# Fitting an antibody to a helix-turn-helix surface

How does an antibody hold a surface where positively charged arginines sit among polar glutamines, prolines and aromatic rings? Covering a charged or polar group strips away its water, a cost that new interactions must repay, while nonpolar groups ask for a matching shape. The target here, a helix-turn-helix protein, poses this problem to an antibody Fv made of VH and VL chains.

Target sequence: MAYYPRLRDMREDHDLTQQKLAEYLGMPQPQYFRYEQGLRDIPTDILIQLAKLYNTTTDYLLGLTDDPVIPKRPRGASRTPPPTNTRLYK

Starting design: VH: QVQLVQSGAEVKKPGSSVKVSCKASGYTSNRYIIHWVRQAPGQGLEWMGIISMKFGDIYYNQRFKGRVTITADESTSTAYMELSSLRSEDTAVYYCAREDLAVPAMQYWGQGTLVTVSS VL: DIVMTQTPLSLSVTPGQPASISCRSSQSLLENEGDTSLHWYLQKPGQSPQLLIYKVSNRFSGVPDRFSGSGSGTDFTLKISRVEAEDVGVYYCMQDLYSPATFGQGTKLEIK

Computed backbone of the complex, before any changes:
């Protein structure tokens, strides 16, 4: 199971107990507790709800970026093409 | 080869406190929780609470409100359960049990600690 | 608190016969994610409890395949296809989805 320490950090930074956050998410507190401990994989829709609650991105919560700010997509910005993976295309 | 070894049996007077230890061995990660479960003589199992060994998060069964204190010493891989204001109905075997990443249930149990409360 | 009710409370079984233990919860143990934290433990005479089945139907490592679990919602069953002498003890169902975690009252299995 993957462990995402920012789930705990953001909850504590917002002065939320695990009980109050679980109530907001519509789940029993023991279920949320196990997601936060990394004992269960967090469902994608719960992760999205947390990103919205904390006004941040799922990438930040998952540790894929250190920038908590929701990006504004610049007009005309180019993107690096994804690398080609020949296993996926054979 | 995870083992949970608990402290020895105790005899206590009503109104006193008892503190049971539960030491984990077998070179496990610190990402686990310890449950405390008790069993009165001839009775079933009763869940008391849990502690996260890594983070120290604690949750109690409200039945024991104010009487139970669960702590942990991560450096020695030892969890503790203290029950105060003891009554004769607190006579029971007290177990610790571990839940971790591998299995989402109490897969390893301590040997149990008999606490006898006699007047 | 979620009340877990086991039936029967006692079984006496001839070796080789099947056994079935029912566990009912006072509230549904289904969540939006479909993950049901309903477990079965066996306490052999003079021993600590041991895990048999977790999350309704998953056998724990080393548990013989004559043990199986099933059910959903409020109704769960542990089955032993052929009882052996080593199966003697008290069987408990347990939920840890809602706080506090709760056990059934236990089902004592004896050999006839």
């Amino acid at each position: 199971m993957a462990y995402y320490p920012r789930l705990r950090d953001m909850r504590e930074d917002h002065d939320l107990t695990q009980q109050k956050l679980a109530e907001y998410l519509g789940m029993p507190q023991p279920q949320y507790f196990r997601y936060e401990q990394g004992l269960r994989d967090i469902p994608t829709d719960i992760l999205i709800q947390l990103a919205k609650l904390y006004n941040t991105t799922t990438d930040y919560l998952l540790g894929l970026t250190d920038d908590p700010v929701i990006p504004k997509r610049p007009r005309g910005a180019s993107r690096t093409p994804p690398p080609t993976n020949t296993r996926l295309y054979k | 080869q995870v083992q949970l070894v608990q402290s020895g049996a105790e005899v206590k007077k009503p109104g006193s406190s008892v503190k049971v230890s539960c030491k984990a061995s077998g070179y496990t990660s610190n990402r686990y929780i310890i449950h405390w479960v008790r069993q009165a003589p001839g009775q079933g199992l009763e869940w008391m609470g849990i502690i996260s060994m890594k983070f120290g998060d604690i949750y109690y069964n409200q039945r024991f409100k104010g009487r139970v204190t669960i702590t942990a010493d991560e450096s020695t891989s030892t969890a503790y359960m203290e029950l105060s204001s003891l009554r004769s109905e607190d006579t029971a075997v007290y177990y610790c049990a571990r839940e971790d990443l591998a299995v989402p249930a109490m897969q390893y149990w301590g040997q149990g600690t008999l606490v006898t409360v006699s007047s | 608190d979620i009340v877990m009710t086991q039936t029967p409370l006692s079984l006496s079984v001839t070796p080789g016969q099947p056994a079935s233990i029912s566990c009912r919860s006072s509230q549904s143990l289904l969540e939006n994610e479909g993950d049901t934290s309903l477990h079965w433990y066996l306490q052999k005479p003079g021993q600590s409890p041991q895990l048999l089945i977790y999350k309704v139907s998953n056998r724990f490592s080393g548990v013989p395949d004559r043990f199986s679990g099933s059910g959903s919602g409020t109704d769960f069953t542990l089955k032993i296809s052929r009882v052996e002498a080593e199966d003697v003890g008290v069987y408990y169902c347990m939920q840890d989805l809602y706080s506090p975690a709760t056990f059934g009252q236990g089902t004592k299995l004896e050999i006839k």

All structures and outcomes here are computed predictions, and none has been checked by experiment. Numbering runs sequentially along each chain rather than by an antibody convention. Each round alters the reference, the best design so far, and is compared with it.

## The CDR3 loops and their neighbours

Round 1. How does predicted binding shift, if at all, with VL Y98F?

Result: It stays about level, and the starting design remains the reference. VL Tyr98 in CDR-L3 rests against target Pro28, and phenylalanine does the same. The ring appears to supply this contact with little help from the hydroxyl.

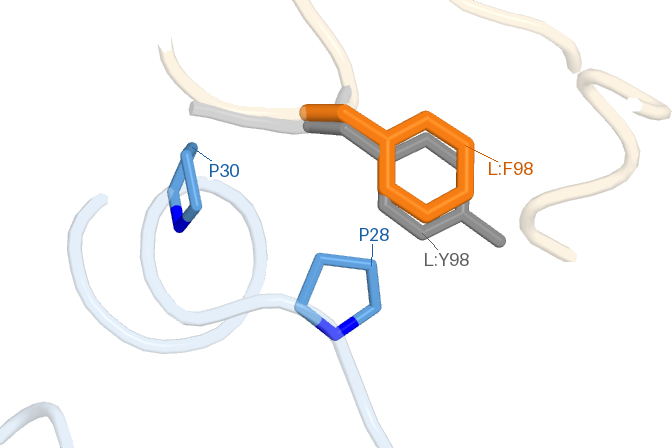
VL Y98F beside target Pro28 and Pro30, with the old side chain gray, the new one orange and target residues blue. In every panel, a dashed line is a polar contact in that particular model; only those that persist from model to model count as bonds in the text.

Round 2. Does VH E99Q improve or worsen predicted binding?

Result: It worsens it greatly and is dropped. VH Glu99 in CDR-H3 forms a salt bridge with Arg34 on a target helix. Glutamine is similar in size but neutral, so lost charge pairing is the likely cause, although the variant cannot be placed reliably on the target.

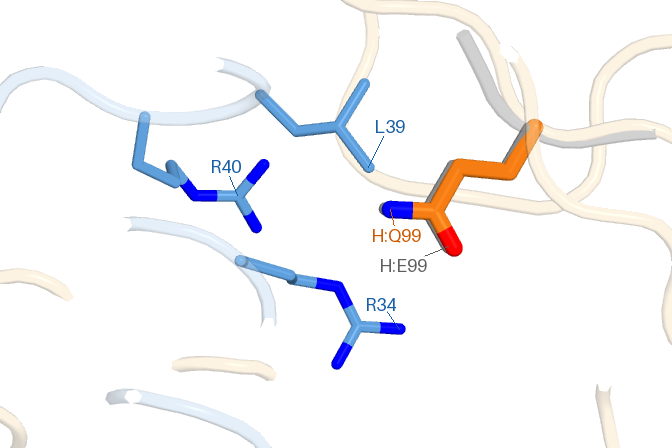
VH E99Q laid onto the reference's pose, near target Arg34, Leu39 and Arg40.

Round 3. Does VH H35E/F55L with VL S99Y tighten or loosen the modelled complex?

Result: It loosens the complex, so the reference stands. Beforehand, VH His35 grazes target Arg34, VH Phe55 lies against target Tyr3, Arg8 and Gln37, and VL Ser99 meets target Pro30. The changes respectively add an acid, remove a ring and enlarge a small residue. The new arrangement is uncertain, and no single change can be blamed.

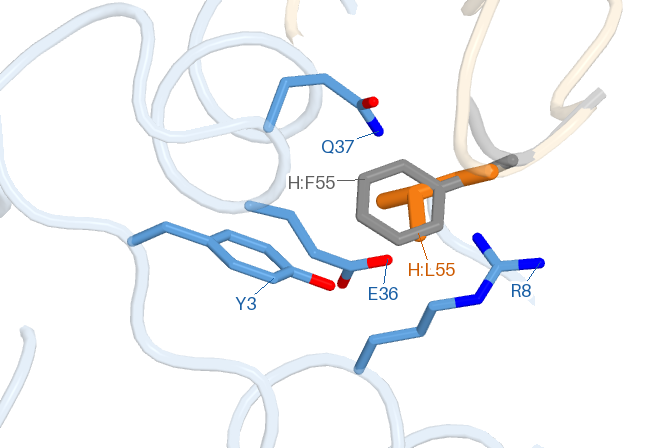
VH F55L among target Tyr3, Arg8, Glu36 and Gln37.

Round 4. True or false: VH R31W/F55Y/D57N and the reference are predicted to bind about equally?

Result: False; the variant is predicted to bind far worse and is set aside. In the reference, VH Arg31 hydrogen-bonds to the backbone of target Met1 and leans on target Tyr3. VH Asp57 pairs with target Arg8 and hydrogen-bonds to target Gln18 and Gln37. Replacing both while adding a hydroxyl to VH Phe55 may disturb this whole patch, but no dependable structure shows how.

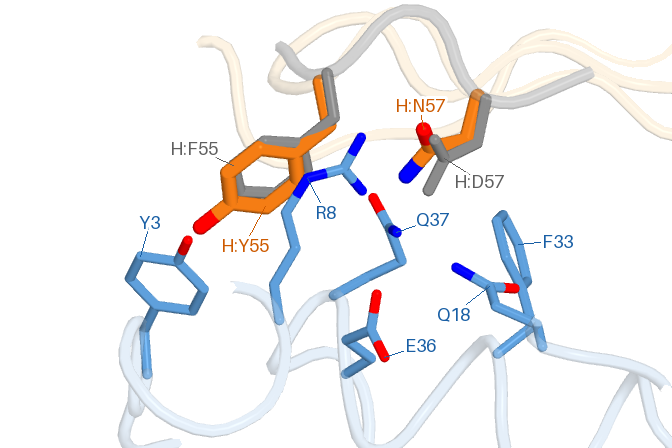
VH F55Y/D57N laid onto the reference's pose, with target Tyr3, Arg8, Gln18, Phe33, Glu36 and Gln37.

Round 5. Could VL D96A cost the binder some of its predicted grip?

Result: Yes, the modelled grip loosens, and aspartate stays. VL Asp96 in CDR-L3 engages target Arg34 through a salt bridge and a backbone hydrogen bond. The variant's contacts are unresolved, but alanine cannot supply the charge. Together with round 2, this suggests that the arginine favors acidic partners from both chains.

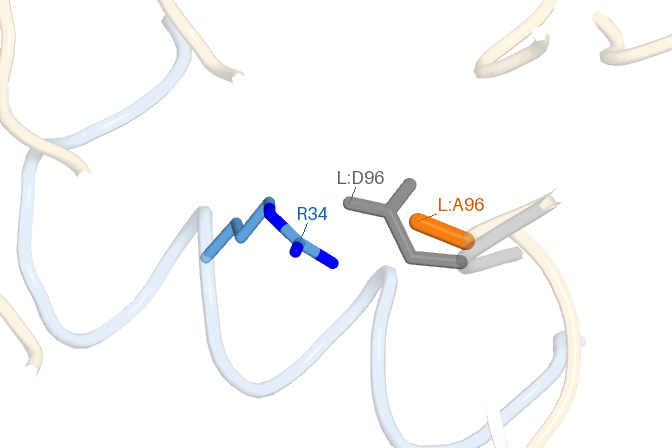
VL D96A next to target Arg34.

Round 6. Would you keep VL S99G or drop it?

Result: Drop it; predicted binding suffers. VL Ser99 sits against target Pro30. Glycine removes the side chain and frees the backbone, either of which could unsettle CDR-L3, though the variant's placement is too uncertain to tell.

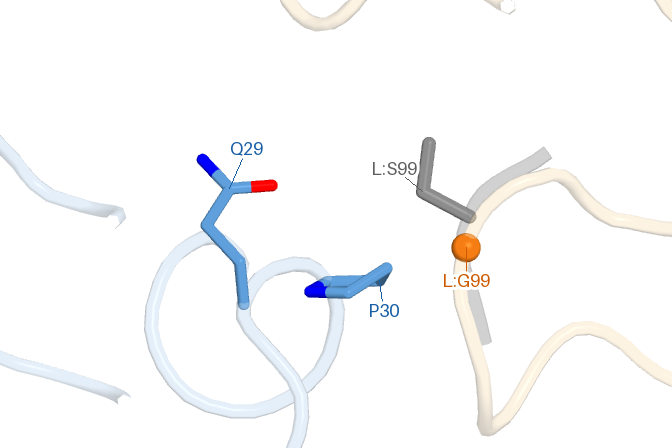
VL S99G beside target Gln29 and Pro30.

## CDR-L1 and CDR-H3

Round 7. Which way, if any, does predicted binding move with VL E31D?

Result: It moves sharply upward, and this variant becomes the reference. VL Glu31 in CDR-L1 only brushes target Pro28 and Gln31. Aspartate, shorter by a methylene, settles against target Gln31 and forms a salt bridge with Arg40 in a target loop. VL Glu33 now pairs with that arginine too, while VH Ser52 loses contact with target Phe33. Since the charge is unchanged, the gain probably comes from its placement.

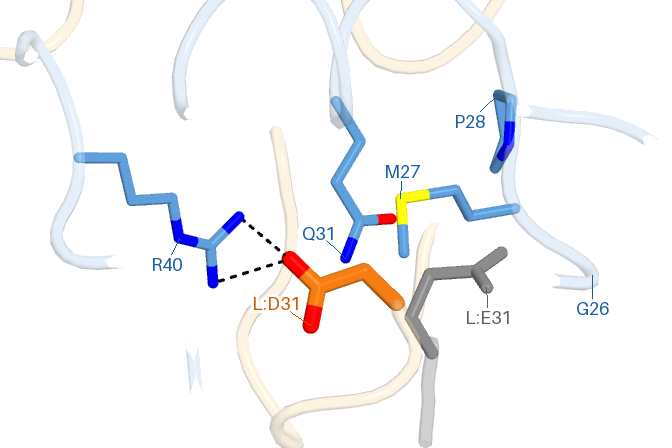
VL E31D with target Gly26, Met27, Pro28, Gln31 and Arg40.

Round 8. Is predicted binding improved or worsened by VH L101P/A102E with VL F60A?

Result: It is improved, and all three changes pass into the reference. At VH position 101, proline covers target Met1 and Leu39 just as leucine does. Neither VH position 102 nor VL position 60 in CDR-L2 touches the target consistently, before or after. Proline might stiffen CDR-H3, but the contacts do not explain the gain, and no change can claim it alone.

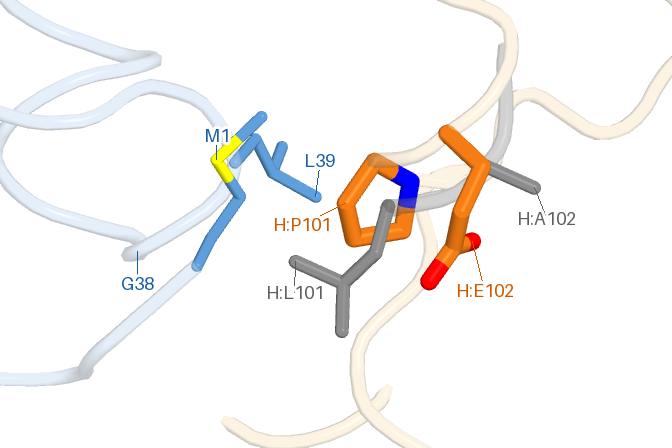
VH L101P/A102E near target Met1, Gly38 and Leu39.

Round 9. In the model, does VL N32A tighten or loosen the complex?

Result: It loosens the modelled complex, so asparagine is retained. VL Asn32 lightly touches target Met27 and Gln31, whereas alanine makes no lasting contact. Elsewhere, VH Ser52 loses its packing against target Gln37, while VH Phe55 gains packing with target Arg8, and VL Asp35 with target Arg40. Even a glancing polar side chain may help to seat CDR-L1.

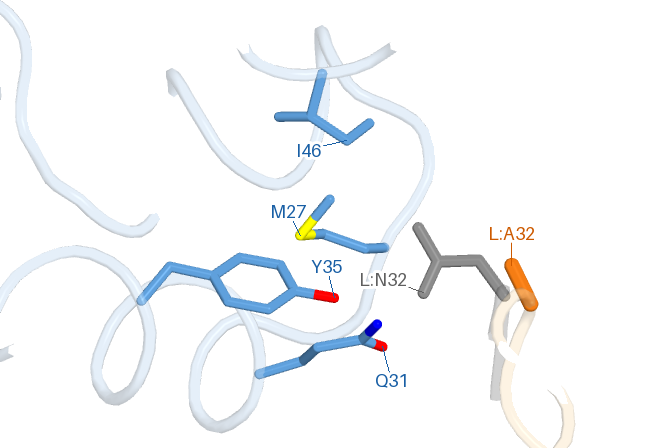
VL N32A with target Met27, Gln31, Tyr35 and Ile46.

## CDR-H2 and the target helices

Round 10. Claim: VH Y59W/E99D with VL D35Y matches the reference in predicted binding. True or false?

Result: False; it is predicted to bind worse and is discarded. At VH position 59, tryptophan keeps tyrosine's contacts with target Gln29 and Phe33 but trades Pro30 for Gln18. VH Asp99 preserves the salt bridge to target Arg34. VL Tyr35 only skims target Arg40, where aspartate makes a salt bridge. That loss is a plausible cause, but it is not tested separately.

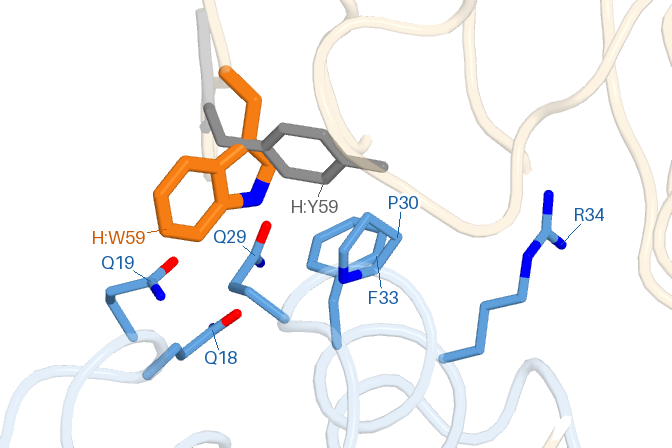
VH Y59W among target Gln18, Gln19, Gln29, Pro30, Phe33 and Arg34.

Round 11. Could VH F55T cost the binder any of its modelled grip?

Result: No, the predicted grip tightens, and the change joins the reference. Going into this round, VH Phe55 packs only against target Tyr3. Threonine keeps that contact, fits against target Arg8 and Gln37, and hydrogen-bonds to the latter. In addition, VH Lys54 meets target Tyr3, VH Tyr59 hydrogen-bonds to target Arg34, and VL Asn32 closes on target Gln31. A small hydroxyl-bearing residue seems to suit this largely polar patch better than a bulky ring.

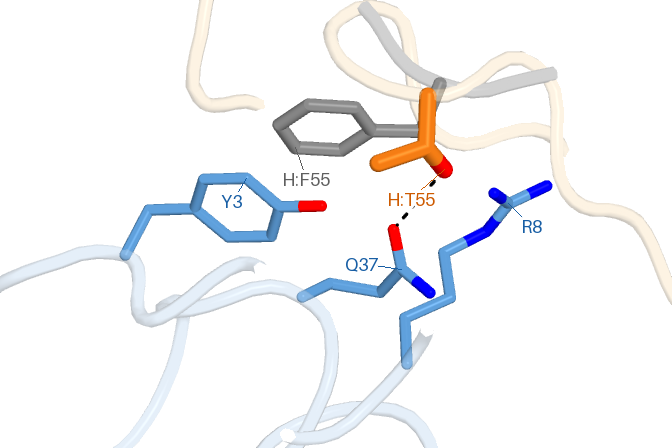
VH F55T beside target Tyr3, Arg8 and Gln37.

Round 12. Would you keep or drop VH D57Y?

Result: Either way; predicted binding is about the same, and the reference keeps aspartate. VH Asp57 forms a salt bridge with target Arg8 and a hydrogen bond with target Gln37, but lies near the like charges of target Glu12 and Glu36. Tyrosine instead rests on target Gln18 and Phe33. VH Ile50 and Ser52 also gain contact with that phenylalanine, while VH Tyr59 loses its hydrogen bond to target Arg34. Added packing and relief from repulsion may offset the lost polar bonds.

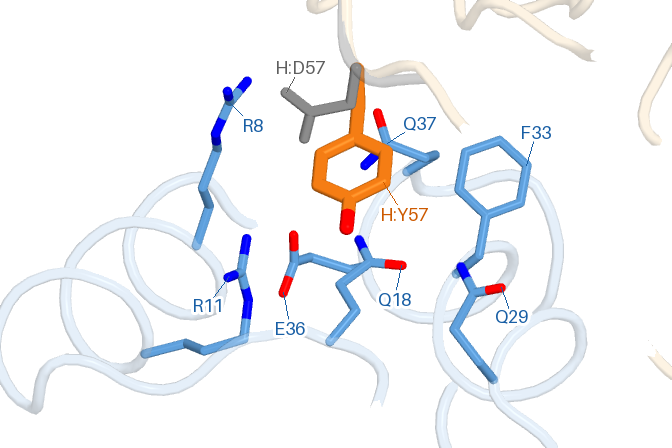
VH D57Y with target Arg8, Gln18, Phe33, Glu36 and Gln37.

## Around the helix bearing target Gln31 and Arg34

Round 13. How, if at all, does VL N32Q shift predicted binding?

Result: It hardly shifts, and the reference is unchanged. VL Asn32 lies against target Gln31, while the longer glutamine hydrogen-bonds to the backbone of target Gly26. Either amide apparently finds a useful contact, which alanine in round 9 does not.

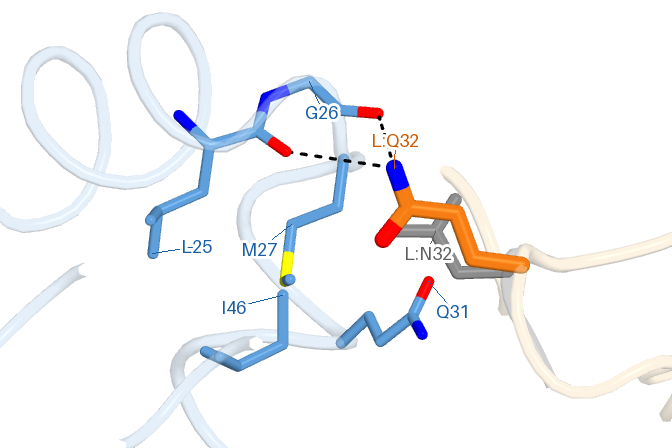
VL N32Q near target Leu25, Gly26, Met27, Gln31 and Ile46.

Round 14. Can you tell whether VL S99R improves or worsens predicted binding?

Result: It worsens it, so serine stays. Arginine still touches target Pro30 but brings positive charge close to target Arg34. Among other shifts, VH Tyr59 loses its packing on target Pro30 and Phe33, and VH Glu102 gains a backbone hydrogen bond to target Leu39 while nearing the like charge of target Asp41. Repulsion and crowding probably both contribute.

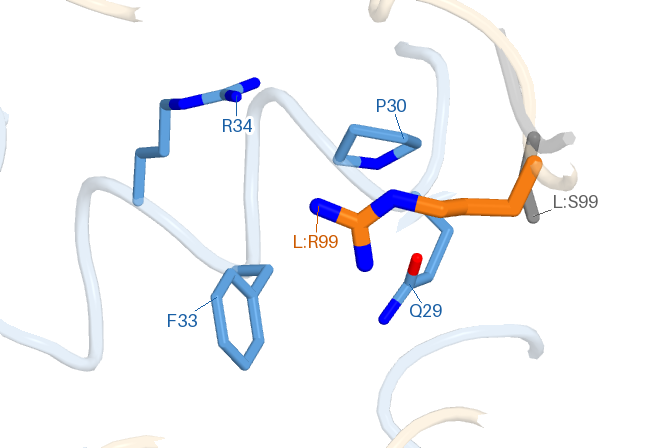
VL S99R beside target Gln29, Pro30, Phe33 and Arg34.

Round 15. Does the computed complex tighten or loosen with VH I34V/D57N/E99S?

Result: It loosens, and the reference holds. VH position 34 makes no consistent target contact in either form. VH Asn57 gives up the salt bridge to target Arg8, instead hydrogen-bonding to target Gln18 and touching Phe33 and Gln37. VH Ser99 loses the salt bridge to target Arg34, and VH Tyr59 loses its hydrogen bond there, although VL Asn32 gains hydrogen bonds to target Gln31 and Tyr35. Round 2 makes E99S the leading suspect, without isolating its effect here.

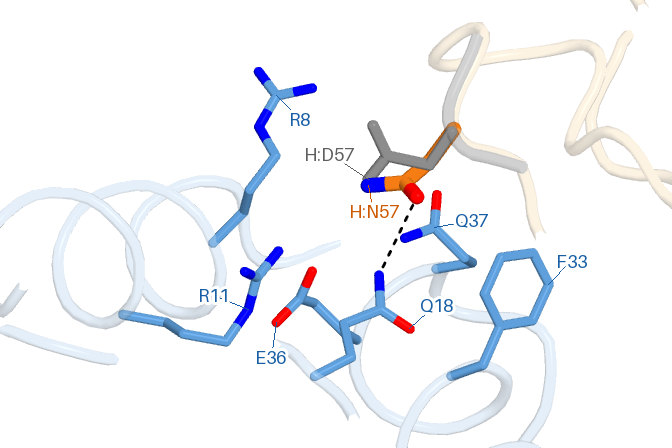
VH D57N among target Arg8, Arg11, Gln18, Phe33, Glu36 and Gln37.

## The whole interface

The best design of the series carries VH F55T/L101P/A102E and VL E31D/F60A. It is predicted to bind far better than the start, and its interface is modelled with confidence.

Final design: VH: QVQLVQSGAEVKKPGSSVKVSCKASGYTSNRYIIHWVRQAPGQGLEWMGIISMKTGDIYYNQRFKGRVTITADESTSTAYMELSSLRSEDTAVYYCAREDPEVPAMQYWGQGTLVTVSS VL: DIVMTQTPLSLSVTPGQPASISCRSSQSLLDNEGDTSLHWYLQKPGQSPQLLIYKVSNRASGVPDRFSGSGSGTDFTLKISRVEAEDVGVYYCMQDLYSPATFGQGTKLEIK

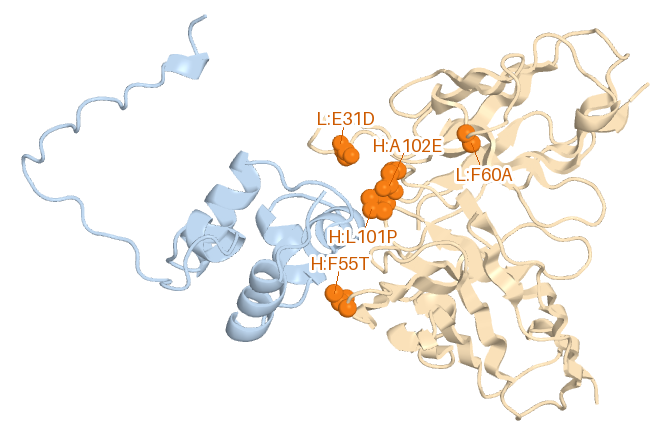
The final complex, with the target pale blue, the binder pale orange and side chains that differ from the start as orange spheres.

What does this target want from a binder? The predictions chiefly favor well-placed acids: VH Glu99 and VL Asp96 for target Arg34, and VL Asp31, Glu33 and Asp35 for target Arg40. Length matters too, with aspartate strongly preferred to glutamate at VL position 31.

Around these charges, they favor compact polar residues: threonine at VH position 55, serine at VL position 99 and an amide at VL position 32. Nonpolar contact comes from VH Tyr59 on target Pro30 and Phe33, VH Ile33 and Pro101 on target Leu39, and VL Leu97 and Tyr98 on target Pro28. There is latitude for phenylalanine at VL position 98 and tyrosine at VH position 57.

The predictions argue against neutralizing the acids that face target Arg34, placing positive charge beside it, or trimming away the small polar side chains of VL Asn32 and Ser99.